User: The target is the DNA-entry nuclease from Lactovum miscens.

Target sequence: MEIVEIPQKPLHFMLERQLVLAPLDILGRARDAHIQLRDAFEPLVERKHLDYHPPGYQHIFLKNKMSNGKSYNDYLWTRGHLVGHQFSGLDNEPRNLVTQTVWCNSGSYFETDESNVDSMIFYESRLDKWINTFPELYLDYQVTPIYHGNELVPREIRLAYVAYSPKSQILPLILGSNREKLNEEGVTIVIIPNSSPNAVINYETGFAKQK

Starting binder sequence: MLELALEILRKMASAADDPEKYEKYLKELSEVAKVLEAEAERARRRSDDDDDDDDDESEEEKKSKDALLATDILSNSIKHARAFFRRQRRRRRS

In silico complex, binder last:
Amino acid sequence: MEIVEIPQKPLHFMLERQLVLAPLDILGRARDAHIQLRDAFEPLVERKHLDYHPPGYQHIFLKNKMSNGKSYNDYLWTRGHLVGHQFSGLDNEPRNLVTQTVWCNSGSYFETDESNVDSMIFYESRLDKWINTFPELYLDYQVTPIYHGNELVPREIRLAYVAYSPKSQILPLILGSNREKLNEEGVTIVIIPNSSPNAVINYETGFAKQK
Amino acid sequence: MLELALEILRKMASAADDPEKYEKYLKELSEVAKVLEAEAERARRRSDDDDDDDDDESEEEKKSKDALLATDILSNSIKHARAFFRRQRRRRRS
């Protein structure tokens, strides 16, 4: 099975917000979302209800056992943003949405766990706090779903991030995850699985069974 | 000390054309970040000793926690940045 990867390369630095979304592929799958911004350019747009169903989106309801000992039934899948709403200001944009487990998105089955390095929220919460605290620095952040062949649901999400000082000197950015790898261009690469501990997932279709 | 870190970051922006000056500011920033990190650690220990057992977190307290996390990230990132720029210099010379 051949994996086609979008190259990891920061956007050409500009003193403005840049948001680049790759067109959907022939299967309607999101391919890549890339943003470069600083604190002053974060959108002040309220989240709206998401209606779009990314490829492979299914209503799968599973039993979840929480660390507090309680059990809850809830959905496996969420409409996962590639570049989070806090950066992009996007809601129902198909080029920025994939079928993603709640676990991969939020680090937990119900609530958020910002300490979970296997989740988007670990990285995006830290990136957000970083640019809010150092508003003169730019963030370059690229999110690429990784598909196997013609599967509708990505198996992994690749994150790539680096800070820029104004005038284009890069500043490698390490958020504290054991998944982080620094490439030769100074960009930090993270790959997180689009999985959930409670599920066996058919990535071709988005159907899943309780594990 | 956070304001001093911000001032150094602004100076780094103006030193984009001078790699040695940029690295000098990275070193200065690393020292400031270490001080910020140490002060944050001491503040956390004092808060634990006065434990009020109240879950009510104000917006100002959230910003303070966020800033502490960001300074930890800065300190770690600067270490990697300095190593990265030293490697880039060796490549250019070889």

Model: Every structure and every effect on binding described here comes from computation, not experiment.

User: Estimate whether N76→R + A81→M in the binder improves, impairs or maintains binding.

Model: It likely improves binding. Both positions lie in the binder's third helix. N76 touches the target's I174, and the longer arginine keeps that contact while reaching G176. A81 meets only the target's P172, whereas methionine also lies against L171, a nonpolar neighbor well suited to its flexible, greasy side chain. Covering more of this surface plausibly helps, though neither replacement can be credited separately. This variant becomes the parent sequence.

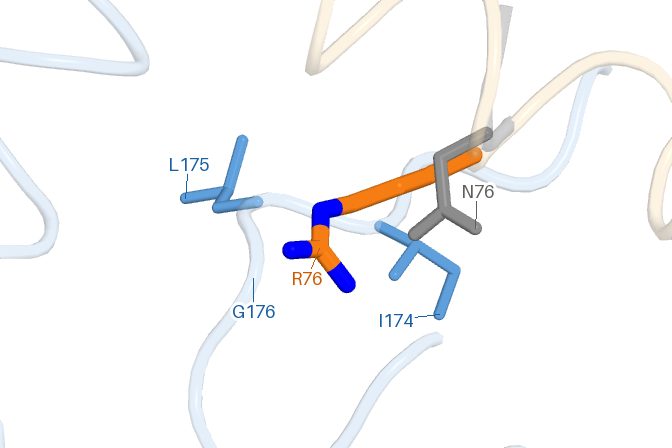
N76→R is shown near the target's I174, L175 and G176, with the old side chain gray, the new one orange and target residues blue. Each close-up shows one of several predicted models, with close polar atoms joined by dashes; only those that persist from model to model count as bonds in the text.

User: Indicate whether A5→K raises, lowers or preserves binding to the target.

Model: It is predicted to lower it. Neither alanine nor lysine at this position in the first helix makes a lasting target contact, so local contacts do not explain the result. Elsewhere, the binder's R10 and R91 lose their salt bridges to the target's E136 and E184, suggesting that the bulkier residue alters how the binder sits. The parent sequence keeps A5.

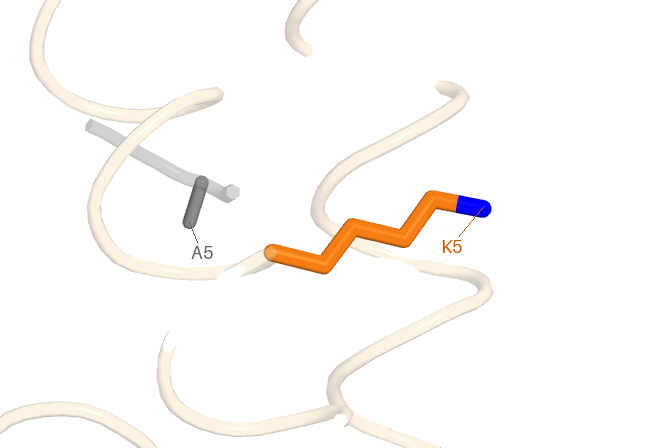
A5→K is shown with the old binder overlaid on the new pose and no target residue near enough to draw.

User: Is L9→F harmful or helpful to the complex?

Model: Helpful, according to the prediction. From the first helix, L9 reaches only the target's F134. Phenylalanine keeps that contact and adds W130, L137 and L171. These aromatic and aliphatic residues form a hydrophobic patch, and a broad ring probably fills it better than leucine can. F9 joins R76 and M81 in the parent sequence.

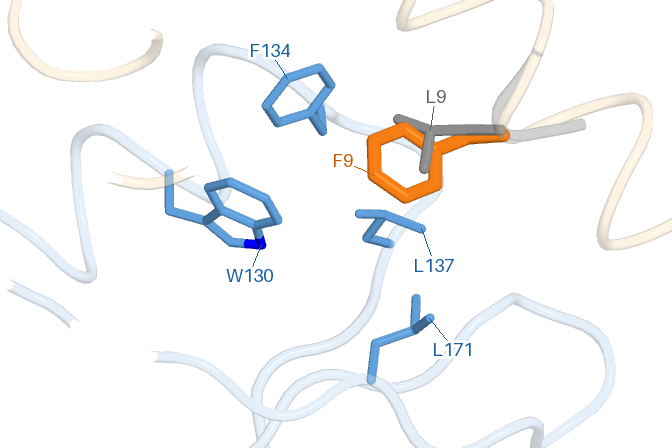
L9→F is shown with the target's W130, F134, L137 and L171.

User: Does the R10→E variant still hold onto the target as well as before?

Model: No, it is expected to hold on far less well. R10, in the first helix, rests against the target's E136 and forms a salt bridge with it. Glutamate has no stable contact there, and its negative charge would tend to repel E136. The binder's F9 also loses the target's W130, and its M12 loses a backbone hydrogen bond to the target's Q169. The charge pair may therefore help position the whole helix. R10 stays.

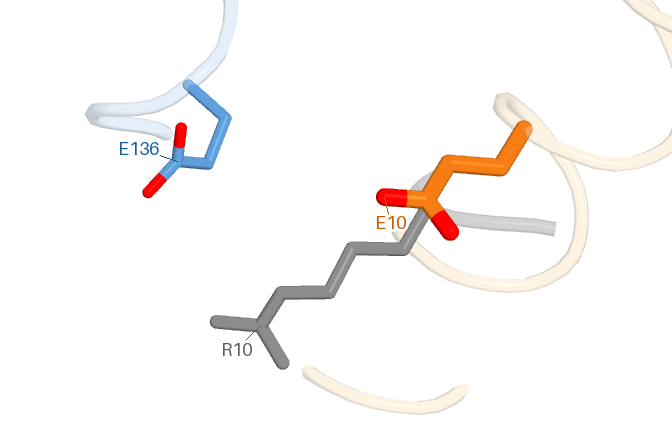
R10→E is shown beside the target's E136.

User: I'm curious whether E59→P + A67→S leaves the target bound more firmly than the parent sequence does.

Model: No, about as firmly in the model. Both positions belong to the third helix, and neither engages the target consistently before or after. Proline can disrupt a helix, but position 59 is near the start of this one, where it is usually easier to accommodate. The parent sequence is unchanged.

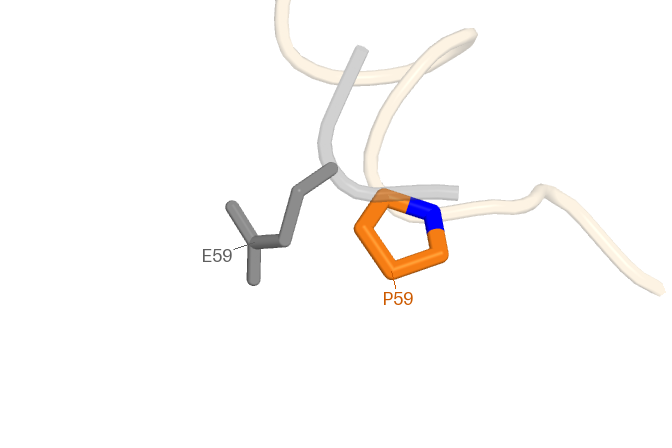
E59→P is shown with no target residue close enough to appear.

User: After A13→D + R76→Y, how well does this binder bind?

Model: Probably about as well as before, by the prediction. A13, in the first helix, touches the target's P166. Aspartate also meets S165 and K167, hydrogen bonding to the serine and to the lysine's backbone. Tyrosine at binder position 76 retains the target's I174 and G176 and adds L175. The extra contacts bring no net gain, perhaps because burying a charged group costs about as much as its hydrogen bonds return. The replacements could also offset each other. Neither is kept.

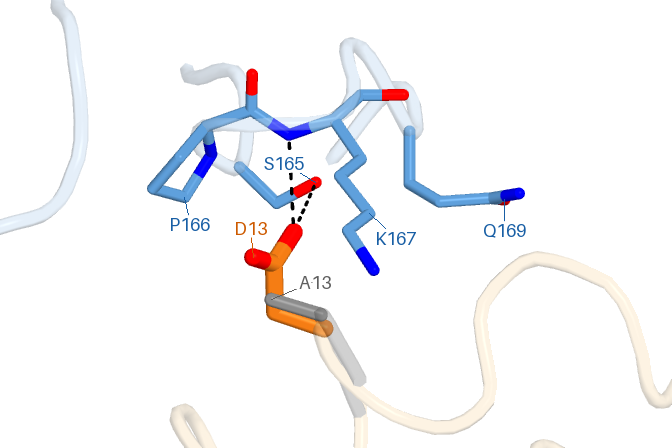
A13→D is shown with the target's S165, P166, K167 and Q169.

User: Estimate whether I73→M + S75→L improves, impairs or maintains binding.

Model: It likely impairs binding severely. I73, in the third helix, nestles among the target's R126, W130 and L175. Methionine keeps these and adds K129, while binder position 75 has no persistent contact as serine or leucine. In the first helix, L2, M12 and A13 lose their contacts with the target's T133, Q169 and P166, respectively. Compact, branched isoleucine may seat the binder better than methionine, but S75→L could contribute too. The parent sequence stands.

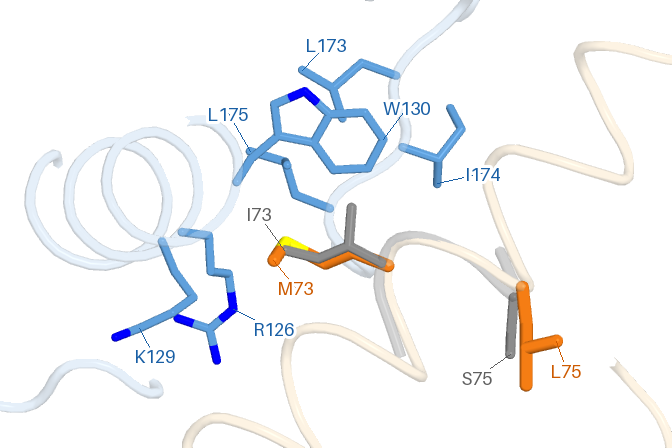
I73→M + S75→L is shown with the target's R126, K129, W130 and L173 through L175.

User: Indicate whether L2→M raises, lowers or preserves binding.

Model: It is predicted to preserve it. At the start of the first helix, leucine and methionine both lean on the target's T133 and F134. They are similar in size and both nonpolar, which probably makes them interchangeable here. With nothing gained, L2 remains.

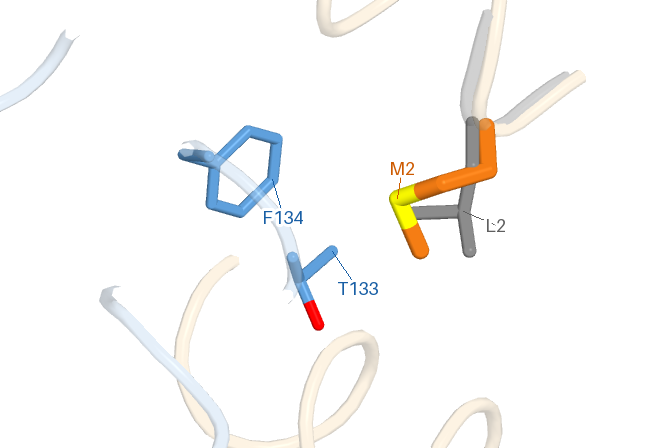
L2→M is shown next to the target's T133 and F134.

User: Is A5→F harmful or helpful to the complex?

Model: Very harmful, in the model. In the current parent sequence, A5 just grazes the target's F134, and phenylalanine finds no lasting contact of its own. The binder's L2 loses the target's T133, F9 loses L171, and M12 loses its hydrogen bond to Q169. New interactions appear, including a salt bridge from the binder's D17 to the target's K167, but they apparently do not compensate. As with lysine, added bulk may shift the first helix. A5 is retained.

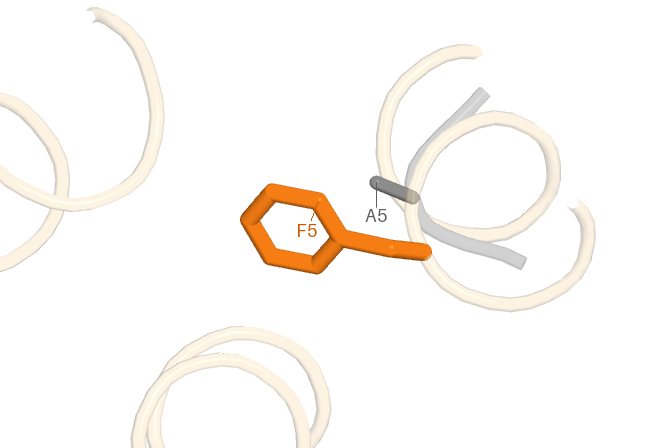
A5→F is shown with the old binder superimposed on the new pose and no target residue within drawing range.

User: Does the I73→M + F84→L variant still hold onto the target as well as before?

Model: No, its predicted hold is far weaker. M73 again adds the target's K129 to the contacts of isoleucine. Farther along the third helix, F84 spans the target's I170, P172, E185 and G186, whereas the smaller leucine reaches only P172. Several first-helix contacts also disappear. Both variants containing M73 fare badly, which casts suspicion on it, but the shrunken contact at position 84 could matter as well. Neither replacement is carried forward.

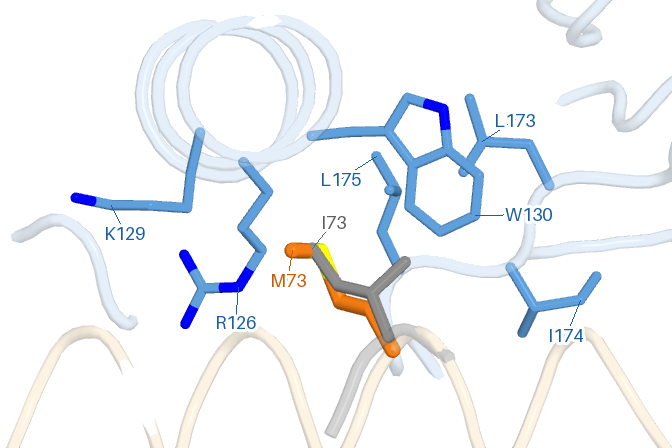
I73→M is shown among the target's R126, K129, W130 and L173 through L175.

User: I'm curious whether A67→S + H80→A leaves the target bound more firmly than the parent sequence does.

Model: No, the computed binding is about the same. Binder position 67 again makes no regular contact. H80, in the third helix, touches the target's I174 and L182, and alanine keeps only I174. Meanwhile, the binder's A70 and L74 pick up the target's K129 and F134. The histidine's reach to L182 seems dispensable, or else these gains balance its loss. The parent sequence stays as it is.

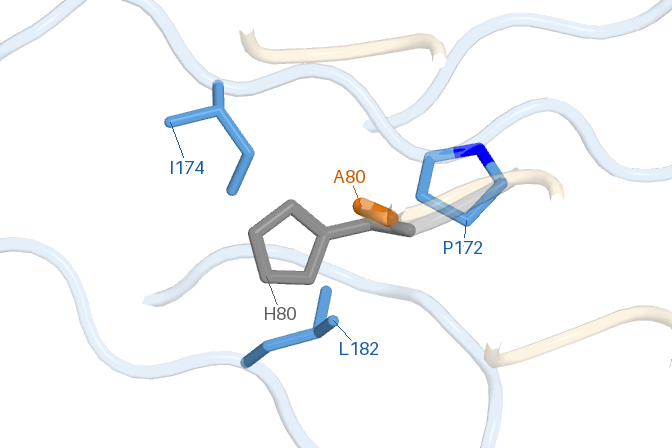
H80→A is shown with the target's P172, I174 and L182.

User: After K79→G + F84→L, how well does this binder bind?

Model: It is expected to bind about as well as before. Position 79, in the third helix, does not engage the target as lysine or glycine. This time L84 holds the target's I170, P172 and E185, giving up only G186, and the binder's R87 gains a hydrogen bond to the backbone of the target's E184. Leucine can apparently serve here when it covers most of the same surface. The variant is not adopted.

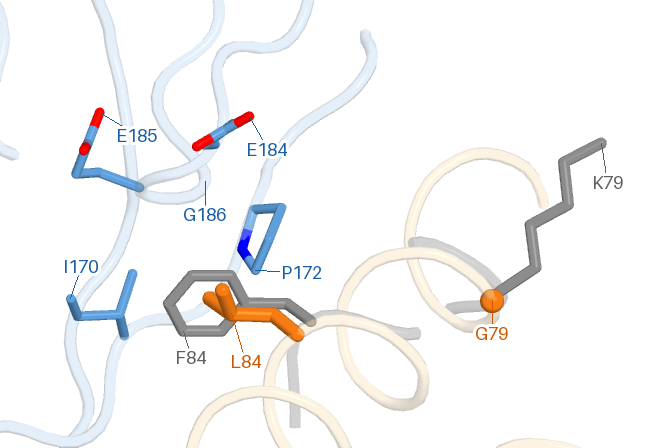
F84→L + K79→G is shown with the target's I170, P172, E184, E185 and G186.

User: Estimate whether R10→E + R87→V improves, impairs or maintains binding.

Model: It likely impairs binding by a wide margin. E10 loses the target's E136 and forms a salt bridge with K167 instead. V87, in the third helix, touches the target's E184, where arginine has no steady partner. However, the binder's F9 comes away from the target's W130 and F134, and L6 trades F134 for L137. The new charge pair seems to accompany a poorer fit on the hydrophobic patch. Since R10→E alone is very damaging, it is the likelier cause. Both arginines stay.

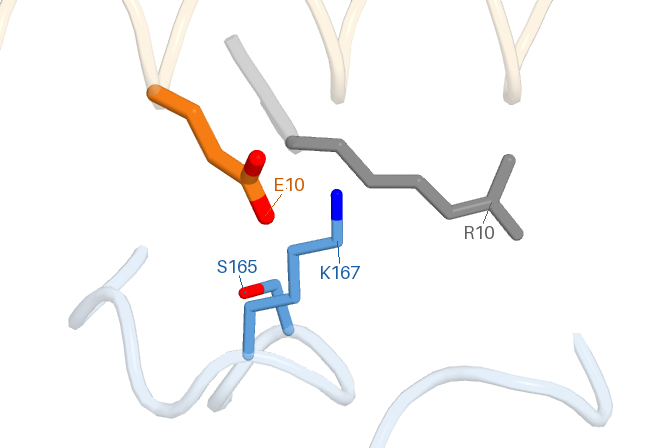
R10→E is shown near the target's S165 and K167, with the old binder overlaid on the new pose.

User: Indicate whether A5→E raises, lowers or preserves binding.

Model: It lowers predicted binding sharply. Glutamate gives up alanine's faint contact with the target's F134 and forms no stable one in return. The binder's L2, F9 and M12 lose the same contacts as with A5→F. Positive, aromatic and negative side chains all do worse here, so size is a more plausible explanation than charge. The parent sequence keeps alanine.

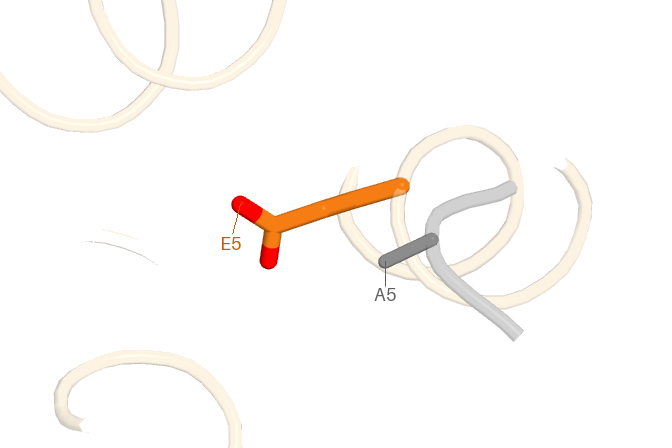
A5→E is shown with the old binder laid over the new pose and no target residue close enough to draw.

User: Is L2→M + F84→L harmful or helpful to the complex?

Model: It is predicted to be very harmful. M2 keeps the target's F134 but loses T133, and L84 retains only E185. The binder's F9 also loses the target's W130, and M12 loses its hydrogen bond to Q169. L2→M is neutral alone and F84→L is tolerated alongside K79→G, so neither explains this by itself. Leucine at position 84 may be a less dependable anchor, sensitive to changes elsewhere. The variant is set aside.

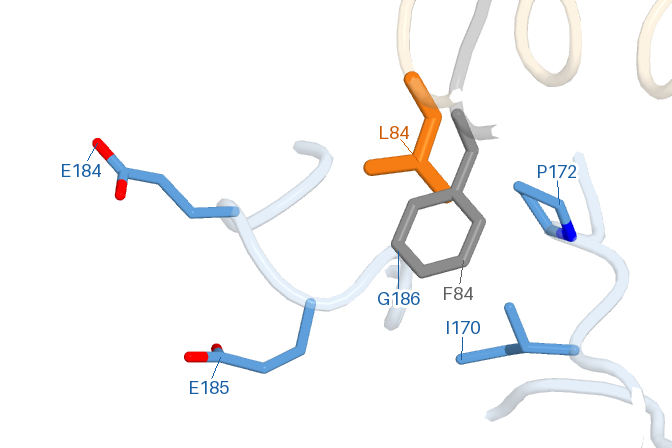
F84→L is shown with the target's I170, P172, E184, E185 and G186.

User: Which design comes out best, and what does this target want from a binder?

Model: The best carries L9→F + N76→R + A81→M. It is predicted to bind far better than the starting design, with a confidently modelled interface.

Final sequence: MLELALEIFRKMASAADDPEKYEKYLKELSEVAKVLEAEAERARRRSDDDDDDDDDESEEEKKSKDALLATDILSRSIKHMRAFFRRQRRRRRS

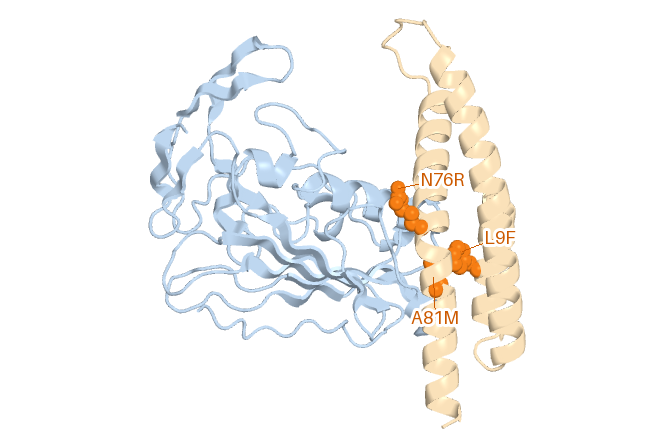
The final complex is shown with the target pale blue, the binder pale orange and the side chains that differ from the start as orange spheres.

The predictions favor nonpolar side chains from the binder's first and third helices converging around the target's W130, F134 and L171. That means an aromatic ring at position 9, a long hydrophobic residue such as methionine at 81, and branched isoleucine at 73 against the target's W130 and L175. Phenylalanine at 84 is the safer choice over the target's I170 and P172. Position 76 accommodates a long side chain along the target's I174 and G176, and position 2 takes leucine or methionine.

Around this core, they favor a positive charge at binder position 10, facing the target's E136. The best design also pairs its D66 and R91 with the target's K129 and E184 and hydrogen bonds its S77 to the backbone of I174, though no variant tests these. Binder positions 59, 67, 79 and 80 appear tolerant in the combinations tried.

The predictions argue against enlarging A5, reversing the charge at position 10 and, less certainly, placing methionine at 73. New contacts tend not to pay when the first helix loses its existing fit.